The target was a neutral zinc metallopeptidase from Nocardia bovistercoris: MSAQEAAADFTAALNAVDAFWRGHWSQFSNTAYSPPRIVGLYDSNTKRLTCGTEVLGQNAWYCPSGDYLAFDATFMRTFYSYGDAFIYLASAHEFAHAIQNRLGQYNKQNMELQADCLAGAALAGAQRDGLIVAEKGDQQELYNTLKALGDASYTRGANHGSGNDRVAHYNLGVQNGVGRCLKL

The starting design was a 64-residue minibinder: MSKYTKKQKRQMIRELRIMIKDAEEFVDEVKDLGMSPEENKQIYSASGFMFELYLLIDELEAEL

This is the structural model for those sequences.
Amino acid sequence: MSAQEAAADFTAALNAVDAFWRGHWSQFSNTAYSPPRIVGLYDSNTKRLTCGTEVLGQNAWYCPSGDYLAFDATFMRTFYSYGDAFIYLASAHEFAHAIQNRLGQYNKQNMELQADCLAGAALAGAQRDGLIVAEKGDQQELYNTLKALGDASYTRGANHGSGNDRVAHYNLGVQNGVGRCLKL
Amino acid sequence: MSKYTKKQKRQMIRELRIMIKDAEEFVDEVKDLGMSPEENKQIYSASGFMFELYLLIDELEAEL
């Protein structure tokens, strides 16, 4: 996959996820939709980005105190090898944290698995809305990406659970939509 | 691969990093002014553009 294709995927992922939540927001809230701020891509090796007092490292992040998304360049490049599905998943997952914050569900014990569910719901919904051009391989790439990210988080003691738990919650969102994820 | 010297590749990397910095400054300015749907699209395009530049830098550095 070329650098140009990767760039197009990142741009498309952010646009699709934002458009999905914007178009569907009134189904879940009486408030006006407000997207999170986007710091975008940054290089934590050369720039100190903070969330409150915490310096952000090599990951994808949602910062609740600043209400923004940030994507470390090294992290995105490292996991891009799992295919374009990683770009969509990382974008949708961090966006889901912003949604959780607006709905009073941020910092729940199951927050990370609920974010996987919301990501699945958003990506499947965006595909149904024609915001994403889905290819036959994209679902398998998403499964492989979730398993790899879950296994890495599991071995580092992250709150994501196992890769299988992440895949199951993602699929719950794909099959049942946002409303089901919000009952987790 | 041998089309450019190591000196030329280092200069290209420096130029790509300047472009990344310019894109970062654009994003900072737009988010400080408030965000319309069209401004969000510009931010998303800038994020993709920066990702492309980082990948091109990786390719050049691998050839040094």

The site combined a helical surface of the target (including A3, A7, F10, L14, R77 and Y80) with a loop running through P35 to L41. The binder lay against it mainly through its second helix. Every structure and change in binding below was computed, so treat them as plausible guesses rather than measurements. Each variant was made from the best design so far, called the template, and compared with it.

## Variant 1: positions 43, 51, 52 and 58

The mutations were I to L at position 43, F to A at 51, E to D at 52 and D to Y at 58, all in the second helix. Binder I43 had touched target I38, F51 had filled a patch around target F10, L41 and M76, E52 had rested on target A3, Q4 and A7, and D58 had formed a salt bridge with target R77.

Predicted binding was far weaker, and the binder could not be placed reliably. Losing a large nonpolar group and a salt bridge could both have hurt, but their effects were not separated.

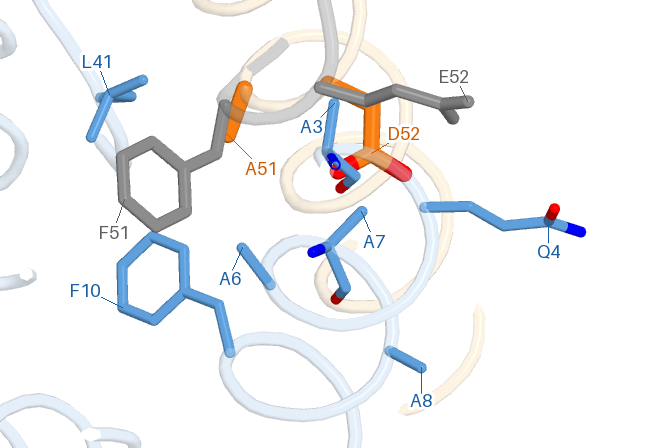
F to A at 51 and E to D at 52, overlaid on the template's pose, with old side chains gray, new ones orange and target residues, including A3, A7, F10 and L41, blue. Only one of the repeated predictions is pictured each time, with dashes for its possible hydrogen bonds; the description keeps to bonds found in a majority of the models.

## Variant 2: position 56

The mutation L to M at position 56 changed a second-helix residue lying against target A3. Predicted binding weakened, with no dependable pose to inspect. Perhaps branched leucine covered that small alanine better than flexible methionine.

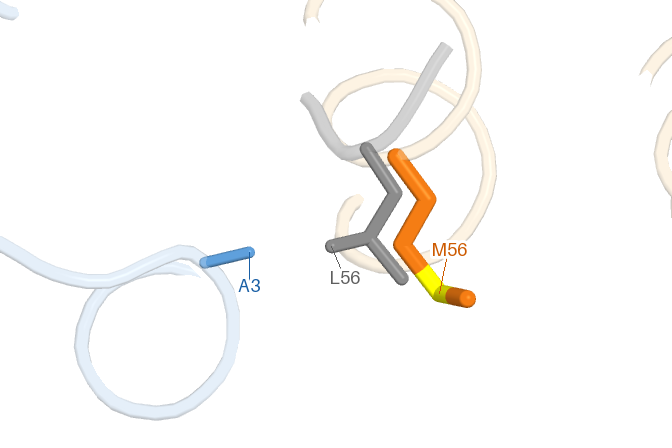
L to M at 56, beside target A3.

## Variant 3: position 55

Next door, L to V at position 55 shortened a side chain that touched target A3 and R77. This gave weaker predicted binding and an uncertain placement. Valine has less reach and suits helices less well, and either might have mattered.

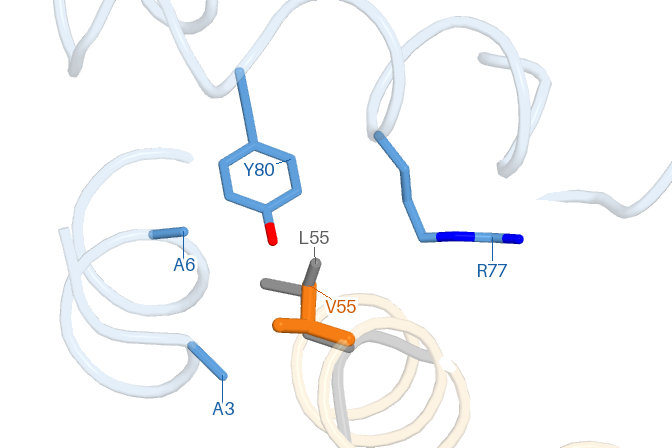
L to V at 55, with target A3, A6, R77 and Y80.

## Variant 4: position 33

In the first helix, L to K at position 33 replaced a residue with no consistent target contact. Predicted binding became stronger, and K33 entered the template. The lysine made no lasting contact either, so the interface did not explain the gain. A charged residue may simply have suited an exposed position.

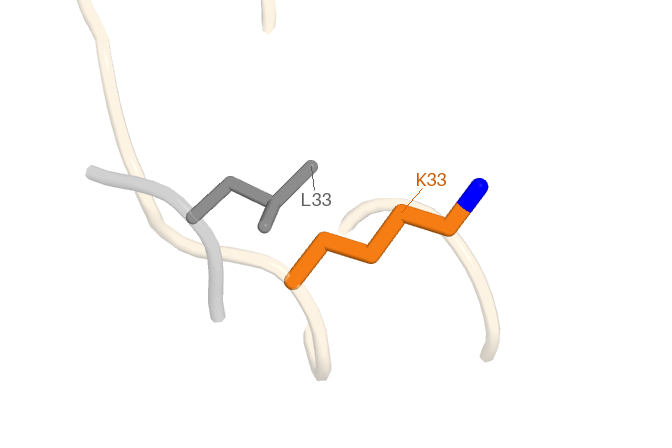
L to K at 33, with no target residue near enough to draw.

## Variant 5: position 55

In this template, binder L55 lay against target A3, R77 and Y80. With L to H at position 55, predicted binding was much weaker. No trustworthy pose emerged, but a polar ring was plausibly a poor substitute for leucine against a methyl group, an arginine stem and a tyrosine ring.

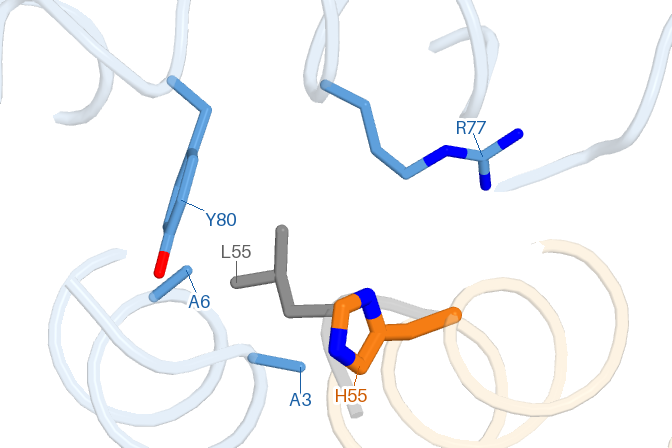
L to H at 55, near target A3, A6, R77 and Y80.

## Variant 6: position 52

The mutation E to N at position 52 altered the residue resting on target A3, Q4 and A7. The result was far weaker predicted binding, without a reliable placement. Glutamate had formed no salt bridge there, so asparagine's shorter reach or poorer helix propensity may have mattered more than the lost charge.

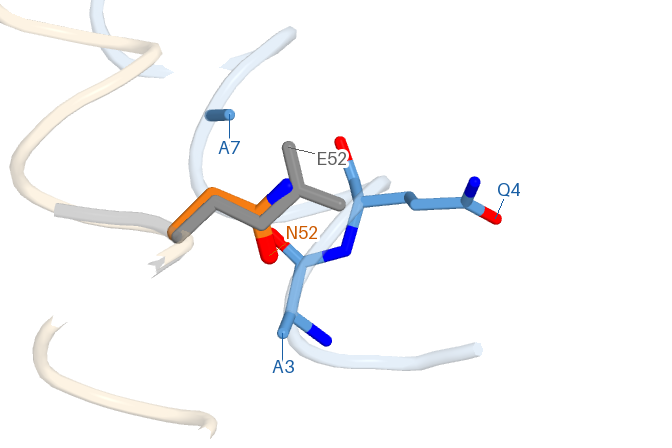
E to N at 52, with target A3, Q4 and A7.

## Variant 7: position 51

At the heart of the interface, F to L at position 51 removed a ring that contacted target A6, F10, L41, M76, R77, Y80 and I87. Predicted binding strengthened, and the mutation was kept.

Leucine touched only target A6, F10 and L41. A smaller nonpolar side chain may have let the helix settle more comfortably, a reminder that touching more residues need not mean fitting better.

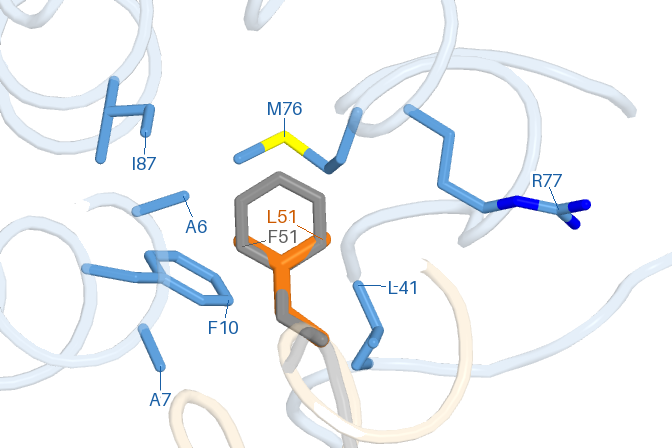
F to L at 51, among target A6, F10, L41, M76, R77 and I87.

## Variant 8: position 44

Earlier in the second helix came Y to I at position 44. The tyrosine had packed against target L14, N15, D18 and I38, with a hydrogen bond to D18 and a backbone hydrogen bond to T11. Binding was predicted to be stronger, making this the new template.

Isoleucine gave up those bonds and sat against target T11, L14, N15 and I38. Binder N40 now touched target R37 and hydrogen-bonded to the backbone of target P36 and I38, while binder E52 lost target A7. Removing the bulky ring probably let this end of the helix approach the loop.

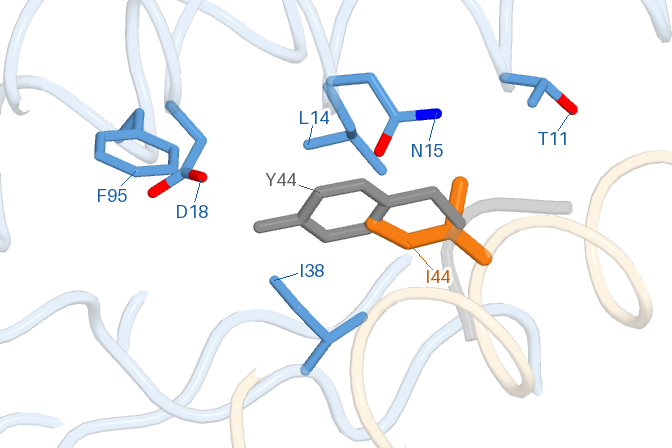
Y to I at 44, with target T11, L14, N15, D18 and I38.

## Variant 9: position 37

Near the start of the second helix, P to E at position 37 changed a residue with no persistent target contact in this template. Predicted binding was essentially unchanged, so proline stayed. The glutamate formed a salt bridge with target R22 but also approached the negatively charged target D18, and the effects may have cancelled.

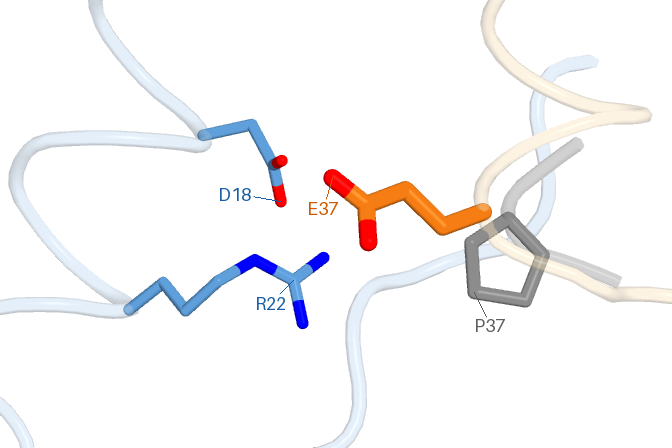
P to E at 37, near target D18 and R22.

## Variant 10: positions 31, 48, 49 and 52

This variant combined K to I at position 31 in the first helix with G to A at 48, F to Y at 49 and E to M at 52 in the second. Binder K31 had grazed target V39, and G48 had brushed target A7, F10 and T11. Binder F49 had no regular partner, while E52 touched target A3 and Q4.

Predicted binding came out stronger, and all four were carried forward. Binder I31 now packed against target V39 and A48 against target A7, while M52 kept the glutamate's partners and Y49 stayed clear. Binder P37 and I43 also gained target P35 and V39, respectively. Better nonpolar packing and a helix stiffened by replacing glycine were plausible causes, though no mutation was isolated.

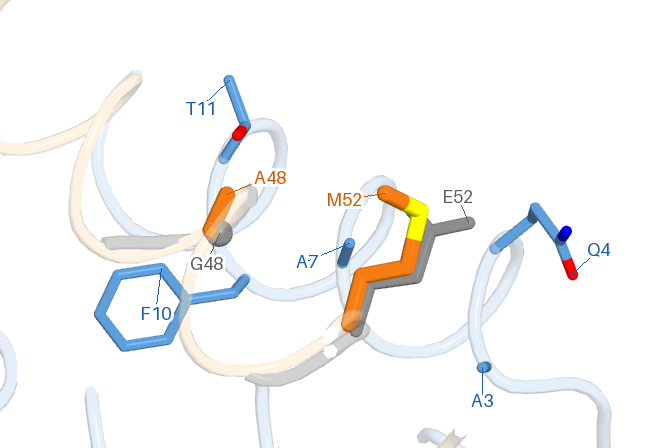
E to M at 52 and G to A at 48, along target A3, Q4, A7, F10 and T11.

## Variant 11: position 55

The mutation L to D at position 55 put a charge where leucine had met target A3, R77 and Y80. Predicted binding weakened sharply. Aspartate still touched A3 and hydrogen-bonded to Y80, but made no salt bridge with R77, and contacts shifted along the helix. The hydrogen bond probably could not repay the lost packing and the cost of drawing a carboxylate out of water.

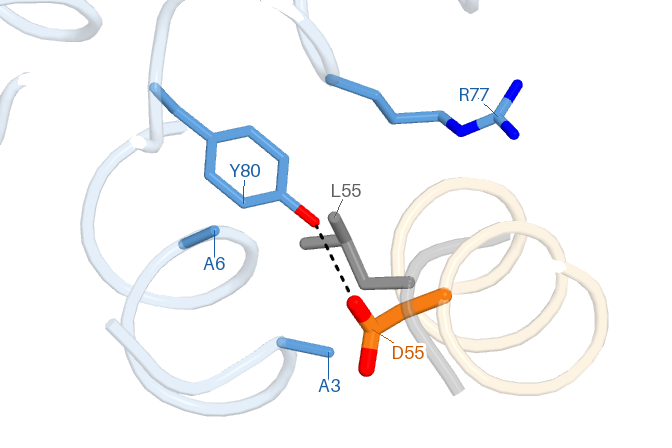
L to D at 55, beside target A3, A6, R77 and Y80.

## Variant 12: positions 35, 43, 44 and 55

Here M to S at position 35, in the binder's loop, accompanied I to V at 43, I to L at 44 and L to F at 55. On the target, the methionine had touched R37 and V39, the isoleucines together had covered T11, L14, I38 and V39, and the leucine had met A3, R77 and Y80.

The combination was predicted to bind more weakly. Binder S35 lost target V39, V43 kept its partners, L44 traded target I38 for F10, and F55 added target A6. A looser hold on the target's loop might have been responsible, but no single mutation could be blamed.

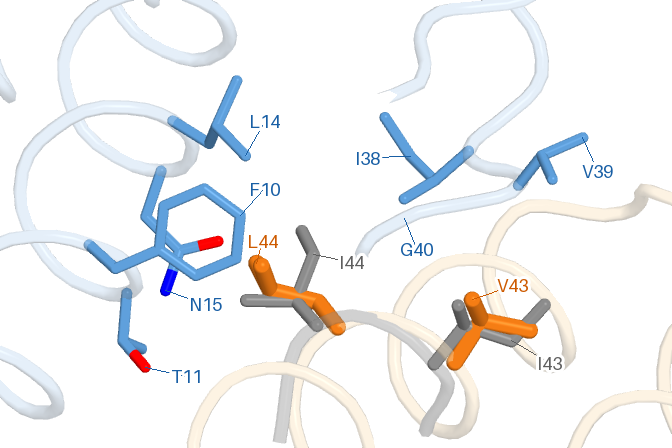
I to L at 44 and I to V at 43, with target F10, T11, L14, I38 and V39.

## Variant 13: positions 50, 55 and 59

The second helix received M to F at position 50, L to Q at 55 and E to A at 59. Binder M50 had leaned on target L41, L55 on target A3, R77 and Y80, and E59 only faintly on target A3. Much weaker predicted binding followed, and the pose was too uncertain to read. A polar residue at 55 fitted the earlier losses, although the other mutations may have contributed.

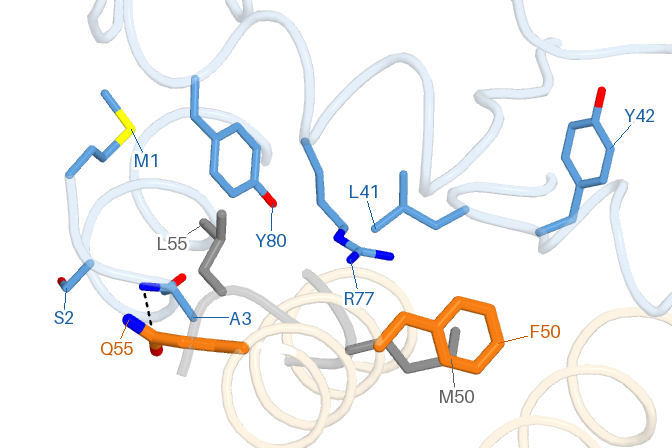
L to Q at 55 and M to F at 50, near target A3, L41, R77 and Y80.

## Variant 14: positions 27, 35, 36 and 48

The mutations were V to E at position 27 in the first helix, M to Q at 35 and S to L at 36 in the loop, and A to N at 48. Binder V27 and S36 had skimmed target V39 and R37, respectively, M35 had touched both, and A48 had sat against target A7.

Predicted binding was far weaker, and the binder shifted. Its E27 reached target A158, N48 met target F86 and A90, L36 grazed target Y154, and Q35 had no stable partner. Asparagine may have been too large for the close approach at 48, though it was not tested alone.

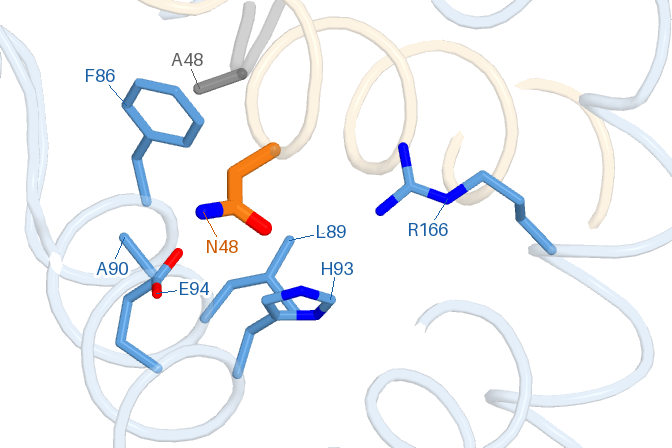
A to N at 48, with the old binder overlaid on the new pose near target F86, L89, A90 and H93.

## Variant 15: position 39

The mutation E to N at position 39 affected a second-helix residue that did not regularly touch the target. Predicted binding stayed about level, and the template was retained. Asparagine found no partner either, and binder I43 lost its contact with target V39 at no evident cost.

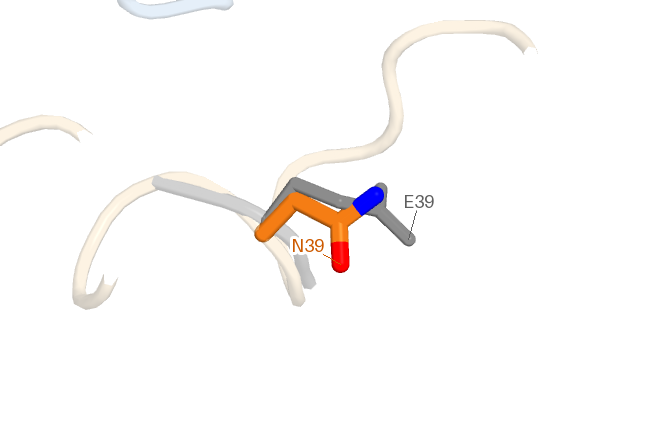
E to N at 39, with no target residue close enough to show.

## Variant 16: positions 31, 52 and 55

This variant carried I to Y at position 31, M to L at 52 and L to Q at 55. Binder I31 had touched target V39, M52 target A3 and Q4, and L55 target A3, R77 and Y80. Together the mutations weakened predicted binding.

Binder Y31 spread across target R37, I38 and V39, with a backbone hydrogen bond to R37, and L52 kept the same partners. Binder Q55 hydrogen-bonded to target Y80 but lost R77, while binder L51 lost target F10. Again, new hydrogen bonds seemed not to compensate for lost packing.

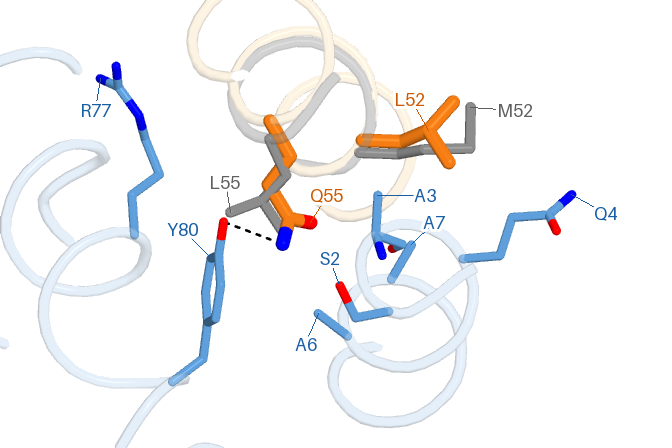
L to Q at 55 and M to L at 52, with target A3, Q4, R77 and Y80.

## Variant 17: positions 16, 35 and 45

The mutations were L to K at position 16 in the first helix, M to N at 35 in the loop and S to A at 45 in the second helix. Only the methionine had consistently touched the target, at R37 and V39. Predicted binding grew stronger, and all three joined the template.

Binder N35 hydrogen-bonded to target R37 and the backbone of target I38, and binder I31 gained a backbone hydrogen bond to R37. Asparagine's short amide seemed well matched to that loop. K16 and A45 stayed off the target but might have helped the binder's own helices, so the credit remained shared.

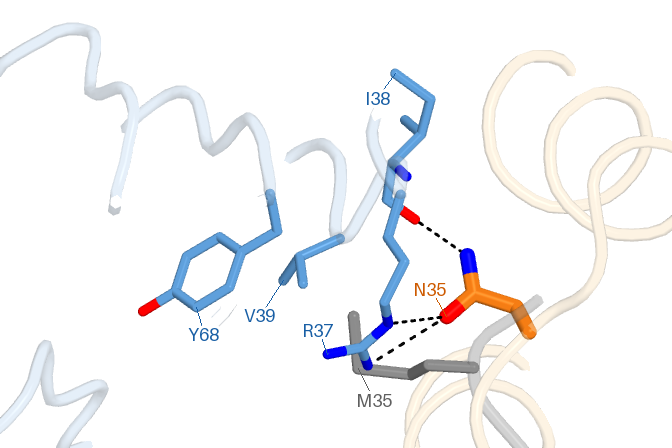
M to N at 35, beside target R37, I38, V39 and Y68.

## Variant 18: positions 31, 40, 44 and 52

Here I to F at position 31 came with N to Q at 40, I to R at 44 and M to E at 52. Binder I31 had engaged target R37 and V39, and N40 had hydrogen-bonded to the backbone of target P36 and I38. Binder I44 had covered target F10, T11, L14 and I38, and M52 had touched target A3 and Q4.

Binding was predicted to be far weaker. Binder R44 gained a salt bridge with target D18 and a hydrogen bond to target N15, F31 spread along the loop, and E52 kept the methionine's partners. However, Q40 merely brushed target P35, and binder N35 lost its hydrogen bonds. Disruption of that network probably outweighed the gains.

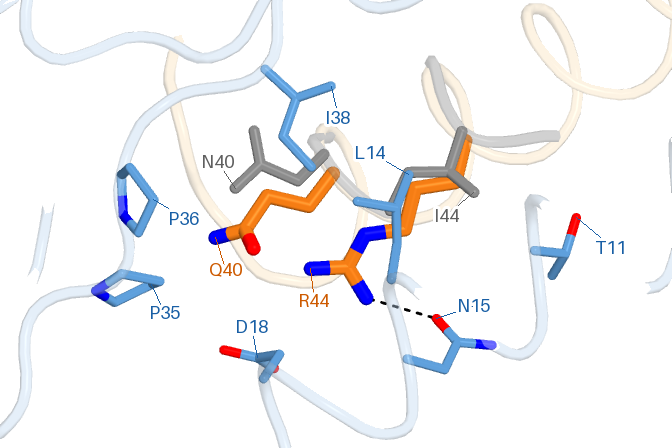
I to R at 44 and N to Q at 40, with target L14, N15, D18, P35, P36 and I38.

## The resulting design and what the target favored

The best design was variant 17, with a confidently modelled interface and far stronger predicted binding than the start: MSKYTKKQKRQMIREKRIMIKDAEEFVDEVIDKGNSPEENKQIIAASAYMLMLYLLIDELEAEL

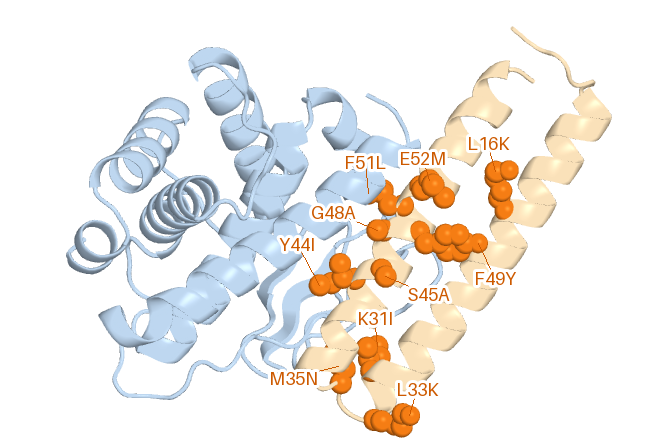
The final complex, with the target pale blue, the binder pale orange and side chains differing from the start as orange spheres.

The predictions favored a helix presenting mostly aliphatic side chains: I44 against target F10, L14 and I38, L51 against target A6 and F10, L55 between target A3, R77 and Y80, and L56 on target A3. Single mutations supported each of these choices. A small A48 and a long M52 also fitted, although they arrived in a group. Binder S47, M50 and Y54 covered target L41, while D58 and D28 formed salt bridges with target R77 and K47, respectively, but none was tested alone.

At the target's loop, the predictions favored short amides at binder positions 35 and 40 to hydrogen-bond with the backbone, with I31 and I43 against target V39. They argued against the original aromatic rings at 44 and 51, asparagine at 52, and smaller or polar residues at 55. New salt bridges or hydrogen bonds brought no predicted gain where they displaced the packing at 55 or came with the loss of that hold on the loop.